Biochemist: What stands out in the site on this Aminobacterium OB-fold nucleic acid binding protein, of the tRNA/helicase type?

Structural biologist: A glutamine on one strand, ringed by hydrogen-bonding side chains from the minibinder's first helix. Every structure and outcome here is a computed prediction, untested by experiment.

Biochemist: The target sequence is: MIENTVKISGRLHFIEGVQEQISRMGKYVAFSVRQDTPWEDGSIRHDFLLMRAFDSDIKEWLRDKEEGTPVRIEGKIRSSAGSGEMYVQVEKIEKITIC

The starting binder is: MSPRQRRYYYRLLNYYYYLDRQFNRLQNRILALKAQVLDDEEQGQGQQQQEDQQRLRQLEREYRRMRRYLRRLRRYLYRLAAQ

The two are predicted to dock like this:
Amino acid sequence: MIENTVKISGRLHFIEGVQEQISRMGKYVAFSVRQDTPWEDGSIRHDFLLMRAFDSDIKEWLRDKEEGTPVRIEGKIRSSAGSGEMYVQVEKIEKITIC
Amino acid sequence: MSPRQRRYYYRLLNYYYYLDRQFNRLQNRILALKAQVLDDEEQGQGQQQQEDQQRLRQLEREYRRMRRYLRRLRRYLYRLAAQ
């Protein structure tokens, strides 16, 4: 059995909105999740984590979401064929509330 | 679609996949540069921040041009497949 599961939270970041792309694996929406993490020296680490959504329900869910929406994501780490660049294949996504 | 037309179609589709990978690399460069601009701002490096922002705007223009080209190529591929 192969284990490959990630859980990630952060804020949605779109370069210029939601748009569909096509790979050998199928149609997908590429986006990112922004994380700002304070480090011990007082500085903040900025990460933009790459995401791909292939599921049609998830792609539709993303279409009306605003930049910066806080979310929780579950998925798998994948590498892009040919380049080896890594992304998260999104399996679940939900809006969360930050109090 | 004939065997020769099919071979041409798949050759062009593979070129589309190649361009899609280059488009993803451009997206990655844009995101990395956005992170750098934030670092420049936190470190008070105003000149470096302005230089990185100018480079970011250049990459965003490339992004829009490549997005348009990929959309046109995709439409052309759909029309070929419909023959």

Summarise what the binder changes Y17L, N28A and R74E do to binding.

Structural biologist: Reduced binding is predicted. On helix 1, Y17 lies across target I22, S23 and R24, whereas leucine reaches only S23. Alanine gives up N28's hydrogen bond to target E85, and on helix 2 glutamate loses R74's bond to the backbone of target E20.

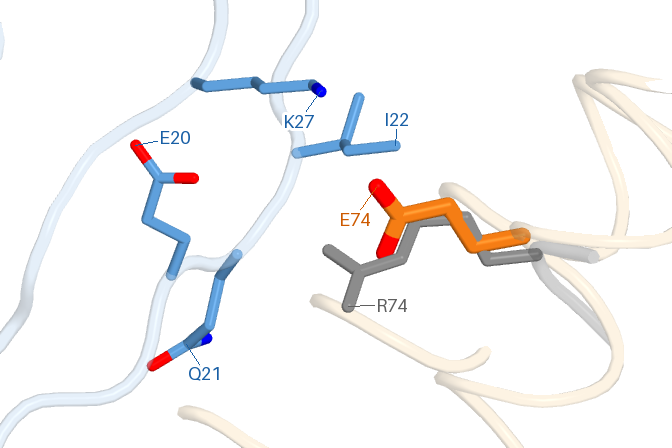
R74E beside target E20, Q21, I22 and K27, with the old side chain gray, the new one orange and target residues blue. Only one of the repeated predictions is pictured each time, with dashes for its possible hydrogen bonds; the discussion ignores those that don't recur across predictions.

Biochemist: Suppose someone swaps in Y16F, E42P and R64K. Is that an upgrade?

Structural biologist: No, a large predicted downgrade. Lysine keeps the salt bridge to target E16, but F16 leaves target I22 and P42 leaves target I44. Proline may also distort helix 1.

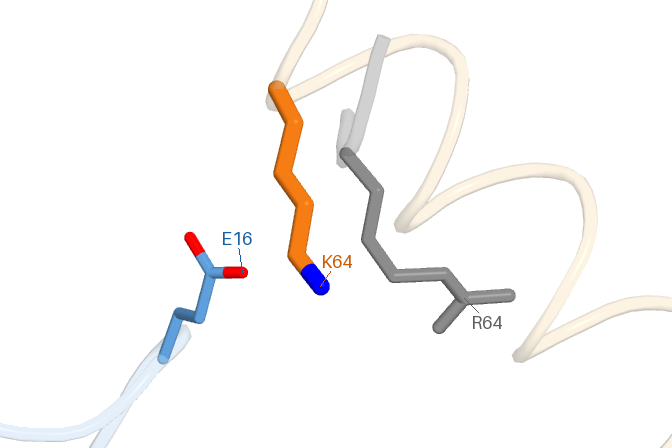
R64K beside target E16.

Biochemist: Do Y17F, D20Q and Y78D make the association less stable?

Structural biologist: Yes, much less stable in the model. D20 hydrogen-bonds to that central glutamine, target Q21, and to target Y28; the longer Q20 only grazes them. Binder N24 and Q27 also release Q21, while F17 and D78 lose touch with target I22.

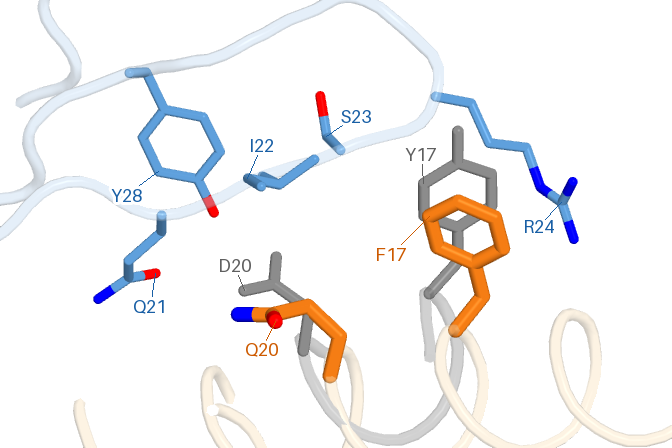
Y17F and D20Q with target Q21, I22, S23, R24 and Y28.

Biochemist: What is the consequence of N24Y, Q27L and R64N?

Structural biologist: Weaker predicted binding, in a different pose. Positions 24 and 27 trade their hydrogen bonds to target Q21 for packing against target H46 and F48, and N64 loses the salt bridge to target E16. Those polar links may hold the binder in register.

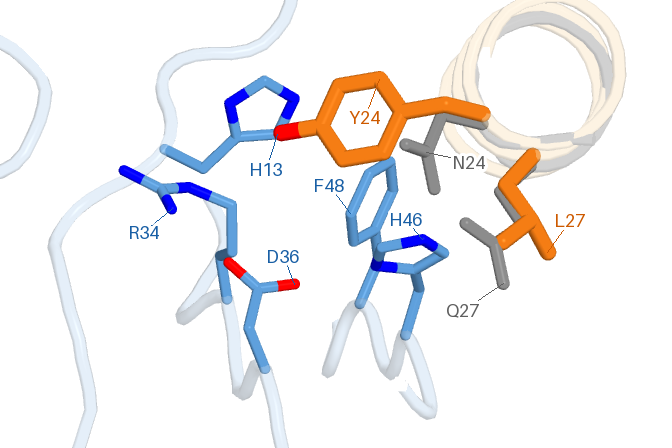
N24Y and Q27L near target H13, R34, D36, H46 and F48, with the old binder overlaid on the new pose.

Biochemist: Would I30L, K34R and Y78S be an upgrade?

Structural biologist: No, the prediction is more of a wash, so the current lead stays. Leucine rests on target I15 as isoleucine does, and serine sheds only marginal contacts. Arginine adds hydrogen bonds to target H13 and the I15 backbone, without evident net benefit.

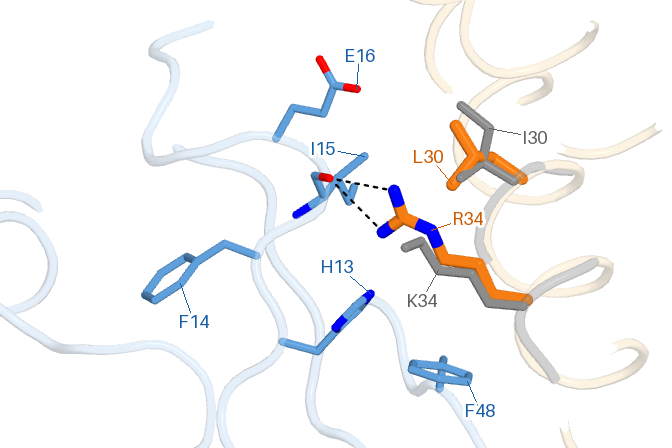
K34R and I30L with target H13, F14, I15, E16 and F48.

Biochemist: Do D20W, R21L and L31N destabilise the complex?

Structural biologist: Yes, severely by prediction, and no reliable pose emerges. Tryptophan may be too bulky for D20's place beside target Q21, and asparagine too small and polar to replace L31 against target I15 and F48.

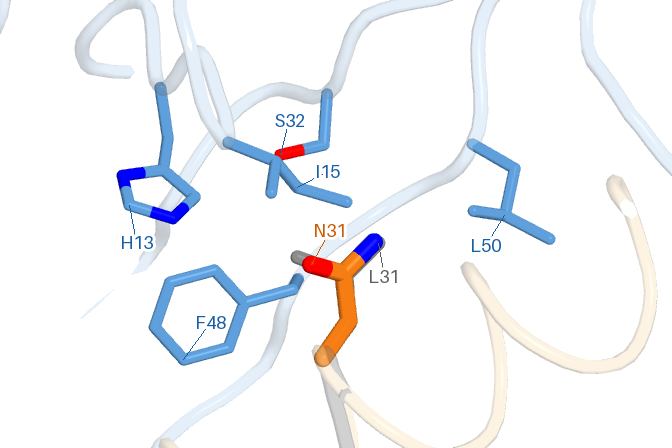
L31N overlaid on the earlier pose, with target H13, I15, S32, F48 and L50.

Biochemist: Sum up D20Q, L38A and E42A.

Structural biologist: Greatly reduced binding is expected. With glutamine at 20, the hydrogen bonds to target Q21 again disappear. Farther along helix 1, the short alanines lose L38's contact with target F48 and E42's hold on target I44.

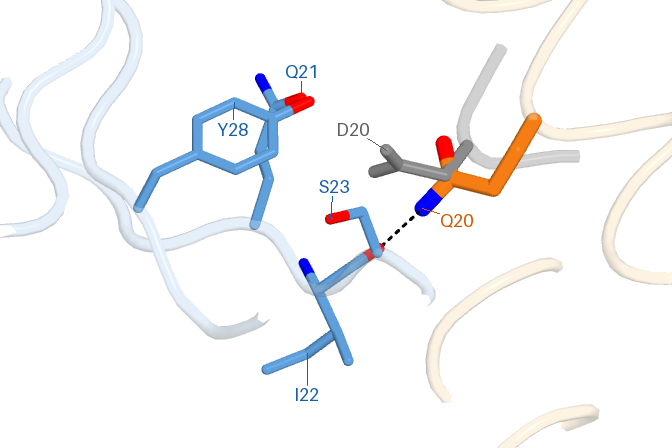
D20Q with target Q21, I22, S23 and Y28.

Biochemist: Suppose we take R25E, L31R and R71Y. An upgrade?

Structural biologist: No, a steep predicted downgrade, with no trustworthy pose. Glutamate would face like charge where R25 pairs with target E85, and R31 would bring charge onto a largely nonpolar patch. R71's hydrogen bond to target Q19 is also at risk.

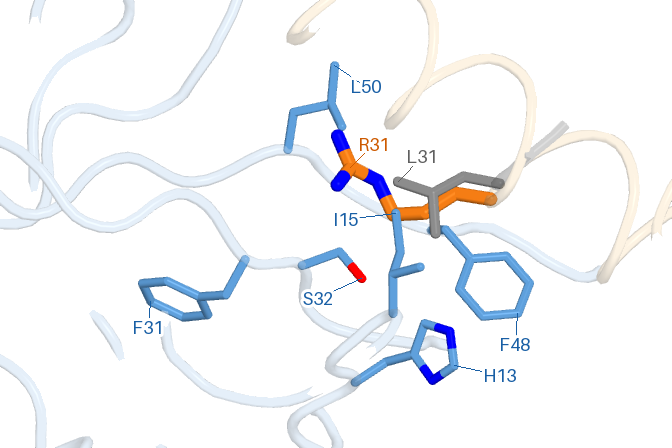
L31R overlaid on the earlier pose, with target H13, I15, F31, S32, F48 and L50.

Biochemist: Is the association less stable with N28L, A35D and L38M?

Structural biologist: Yes, far less, the model suggests, and the binder's placement is uncertain. A35 and L38 both lie against target F48, so aspartate might press a charge against that ring. Leucine cannot reproduce N28's hydrogen bond to target E85.

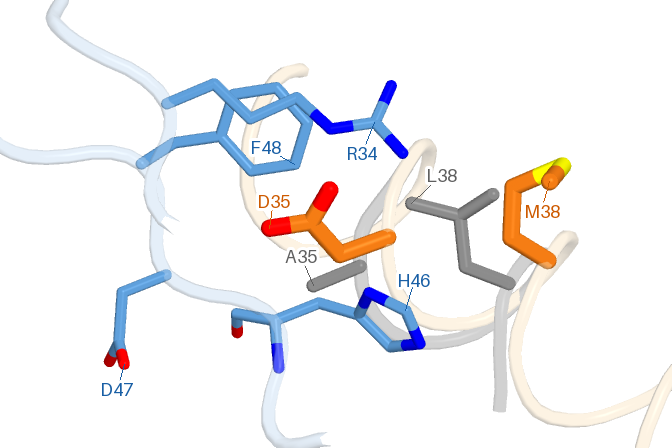
A35D and L38M overlaid on the earlier pose, with target R34, H46, D47 and F48.

Biochemist: What do N28F, K34Q and R67D do to binding?

Structural biologist: They reduce it sharply in the prediction. F28 touches target E85 without hydrogen-bonding, and D67 forfeits the salt bridge to target E16. Q34 and D67 find new bonds to target H13 and Q21 respectively, but binder D20 and N24 let go of Q21.

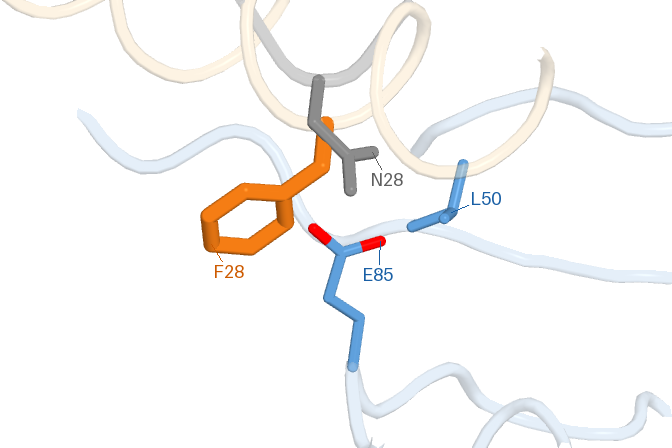
N28F with target L50 and E85.

Biochemist: Would swapping in R21F, E42L and R64K help?

Structural biologist: No, it is a major computed downgrade, without a dependable pose. Phenylalanine removes R21's like-charge encounter with target R24 but puts a rigid ring by the loop at target G82. Leucine cannot make E42's bond to the target I44 backbone. The cause remains unclear.

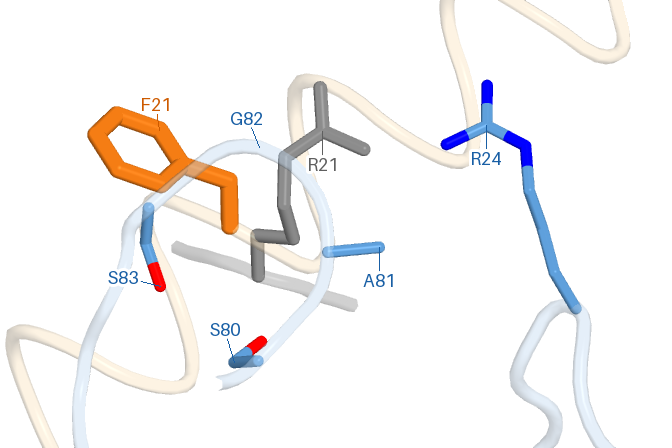
R21F with target R24, S80, A81, G82 and S83.

Biochemist: Do L31R, L38A and E42R loosen the association?

Structural biologist: Yes, it is predicted to be much less stable, and no convincing pose remains. Charge at 31 and a shortened side chain at 38 plausibly undermine helix 1's nonpolar seat on target F48.

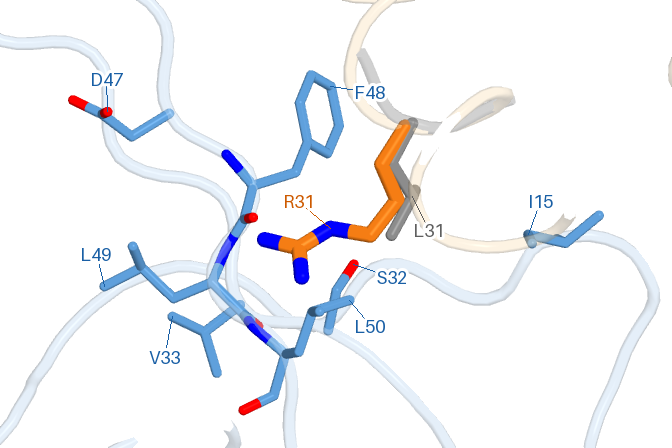
L31R overlaid on the earlier pose, with target I15, S32, V33, D47, F48, L49 and L50.

Biochemist: Summarise the effect of Y17S, D20W and L38S.

Structural biologist: Much weaker modelled binding, with the pose unresolved. Small polar serines would remove packing on target I22 at one end of the site and F48 at the other, while tryptophan may crowd target Q21.

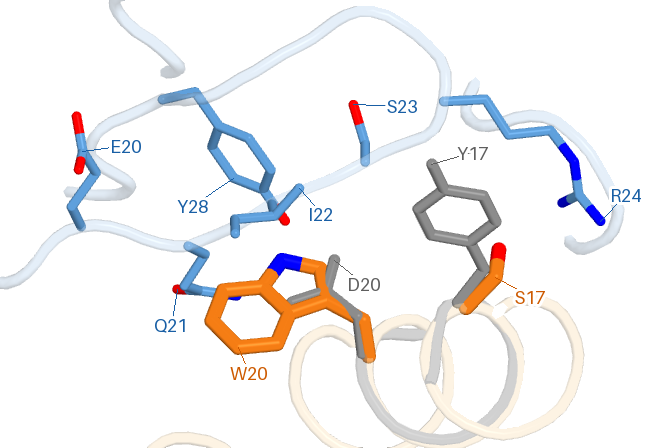
D20W and Y17S overlaid on the earlier pose, with target E20, Q21, I22, S23, R24 and Y28.

Biochemist: Are N24Q, E42M and R67F an upgrade?

Structural biologist: No, a large downgrade is expected. The longer Q24 bonds to target R52, S80 and S83 instead of Q21 and Y28, and binder D20 loses Q21 too. M42 and F67 still pack but surrender their polar links to target I44 and E16.

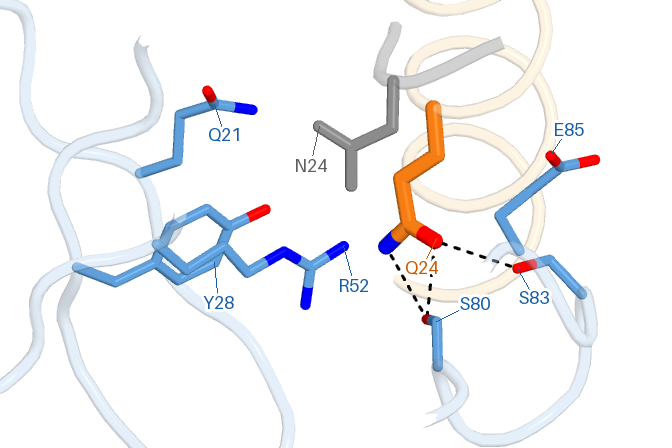
N24Q with target Q21, Y28, R52, S80, S83 and E85.

Biochemist: Do D20N, L31Y and D39E make the association less stable?

Structural biologist: No, it becomes more stable in the prediction, and this mutant is now the current lead. N20 keeps the bonds to target Q21 and Y28 and adds one to the I22 backbone, perhaps because its amide can donate at aspartate's length. Tyrosine extends L31's packing to target H13 and L50, while position 39 stays peripheral. The changes arrive together, so credit cannot be divided.

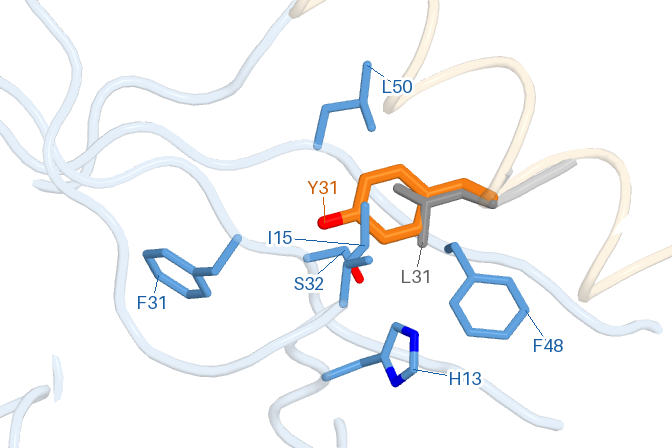
L31Y with target H13, I15, F31, S32, F48 and L50.

Biochemist: On that lead, what follows from Y17D, E42D and R74E?

Structural biologist: Strongly reduced predicted binding. D17 gains a salt bridge to target R24 but loses the tyrosine's broad packing. The shorter D42 retains a bond to target H46 yet misses I44, and E74 breaks the salt bridge R74 makes with target E20 in this lead.

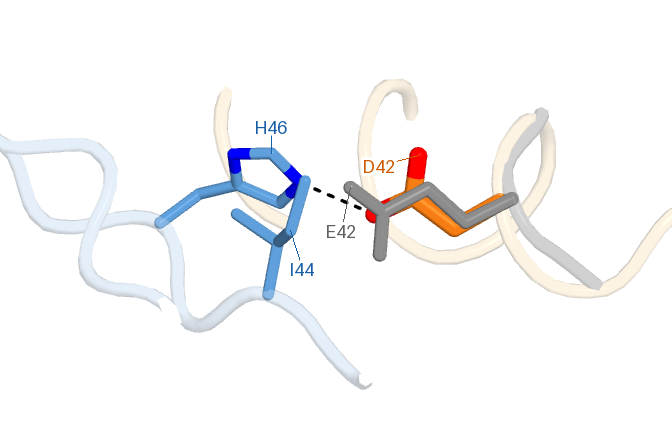
E42D with target I44 and H46.

Biochemist: Suppose someone swaps in L13F, R21N and E60L. An upgrade?

Structural biologist: Yes, a predicted upgrade, and it becomes the current lead. Phenylalanine reaches target I22, which L13 does not steadily touch. Binder Y78 now packs there too, and Y16 bonds to its backbone. N21 and L60 only brush the target, though both remove charge near like-charged target residues, R24 and E16. Any of these could contribute.

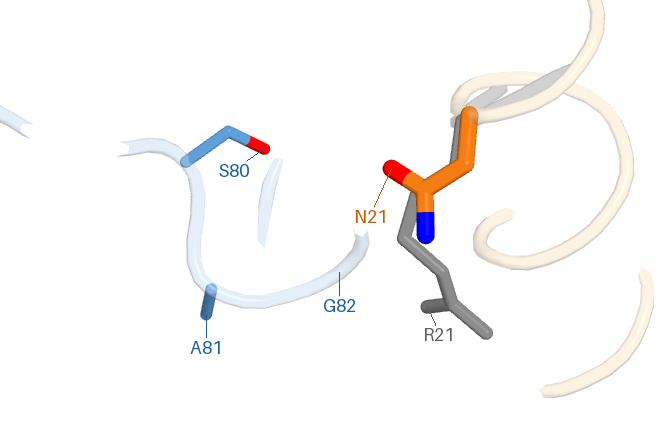
R21N with target S80, A81 and G82.

Biochemist: Do F23G, I30L and R74E destabilise that complex?

Structural biologist: Yes, greatly, according to the model. Glycine removes F23's cover over target Q19 and Q21 and may loosen helix 1; binder N20 loses its bonds to target Q21 and I22. L30 still meets target I15, but E74 again gives up target E20.

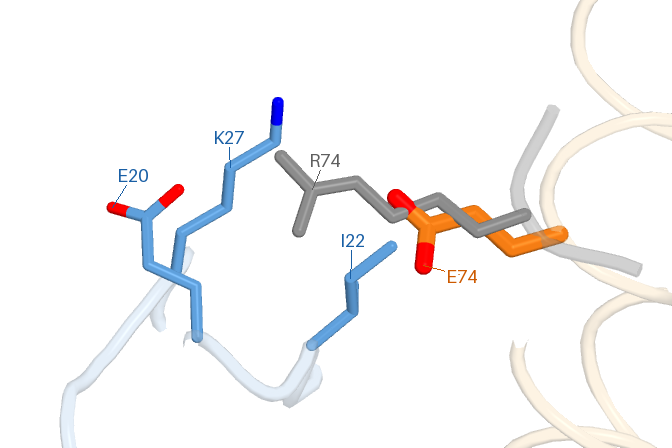
R74E with target E20, I22 and K27.

Biochemist: Which design comes out best overall?

Structural biologist: The one carrying D20N, L31Y and D39E plus L13F, R21N and E60L. It is predicted to bind far better than the start, with a confidently modelled interface.

Its sequence is: MSPRQRRYYYRLFNYYYYLNNQFNRLQNRIYALKAQVLEDEEQGQGQQQQEDQQRLRQLLREYRRMRRYLRRLRRYLYRLAAQ

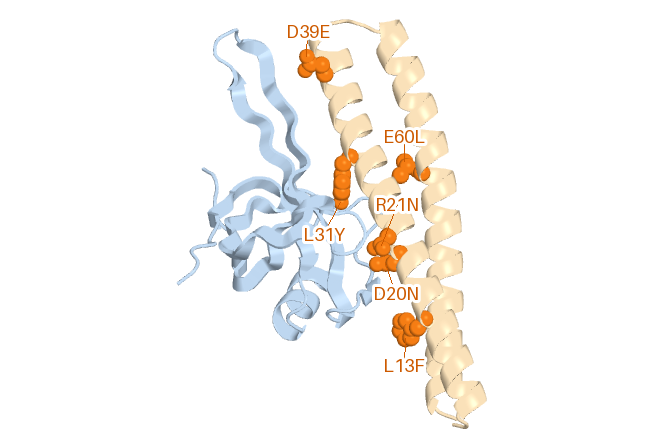
The final complex, with the target pale blue, the binder pale orange and side chains differing from the start as orange spheres.

Biochemist: So what does this target want from a binder?

Structural biologist: The predictions favor amides around target Q21: asparagines at binder positions 20 and 24 and glutamine at 27, with F23 alongside. They favor aromatics at 13, 16 and 17 against target I22, and tyrosine at 31 with A35 and L38 around target F48. Binder N28 and E42 supply hydrogen bonds to target E85 and H46, while arginines at 64, 67 and 74 meet target E16 and E20.

Since every mutant combines changes, the warnings are inferences. The predictions disfavor longer or bulkier side chains at 20 and 24, charged or small polar ones at 31, trimming 17 or 38, replacing E42, and acids at 67 or 74.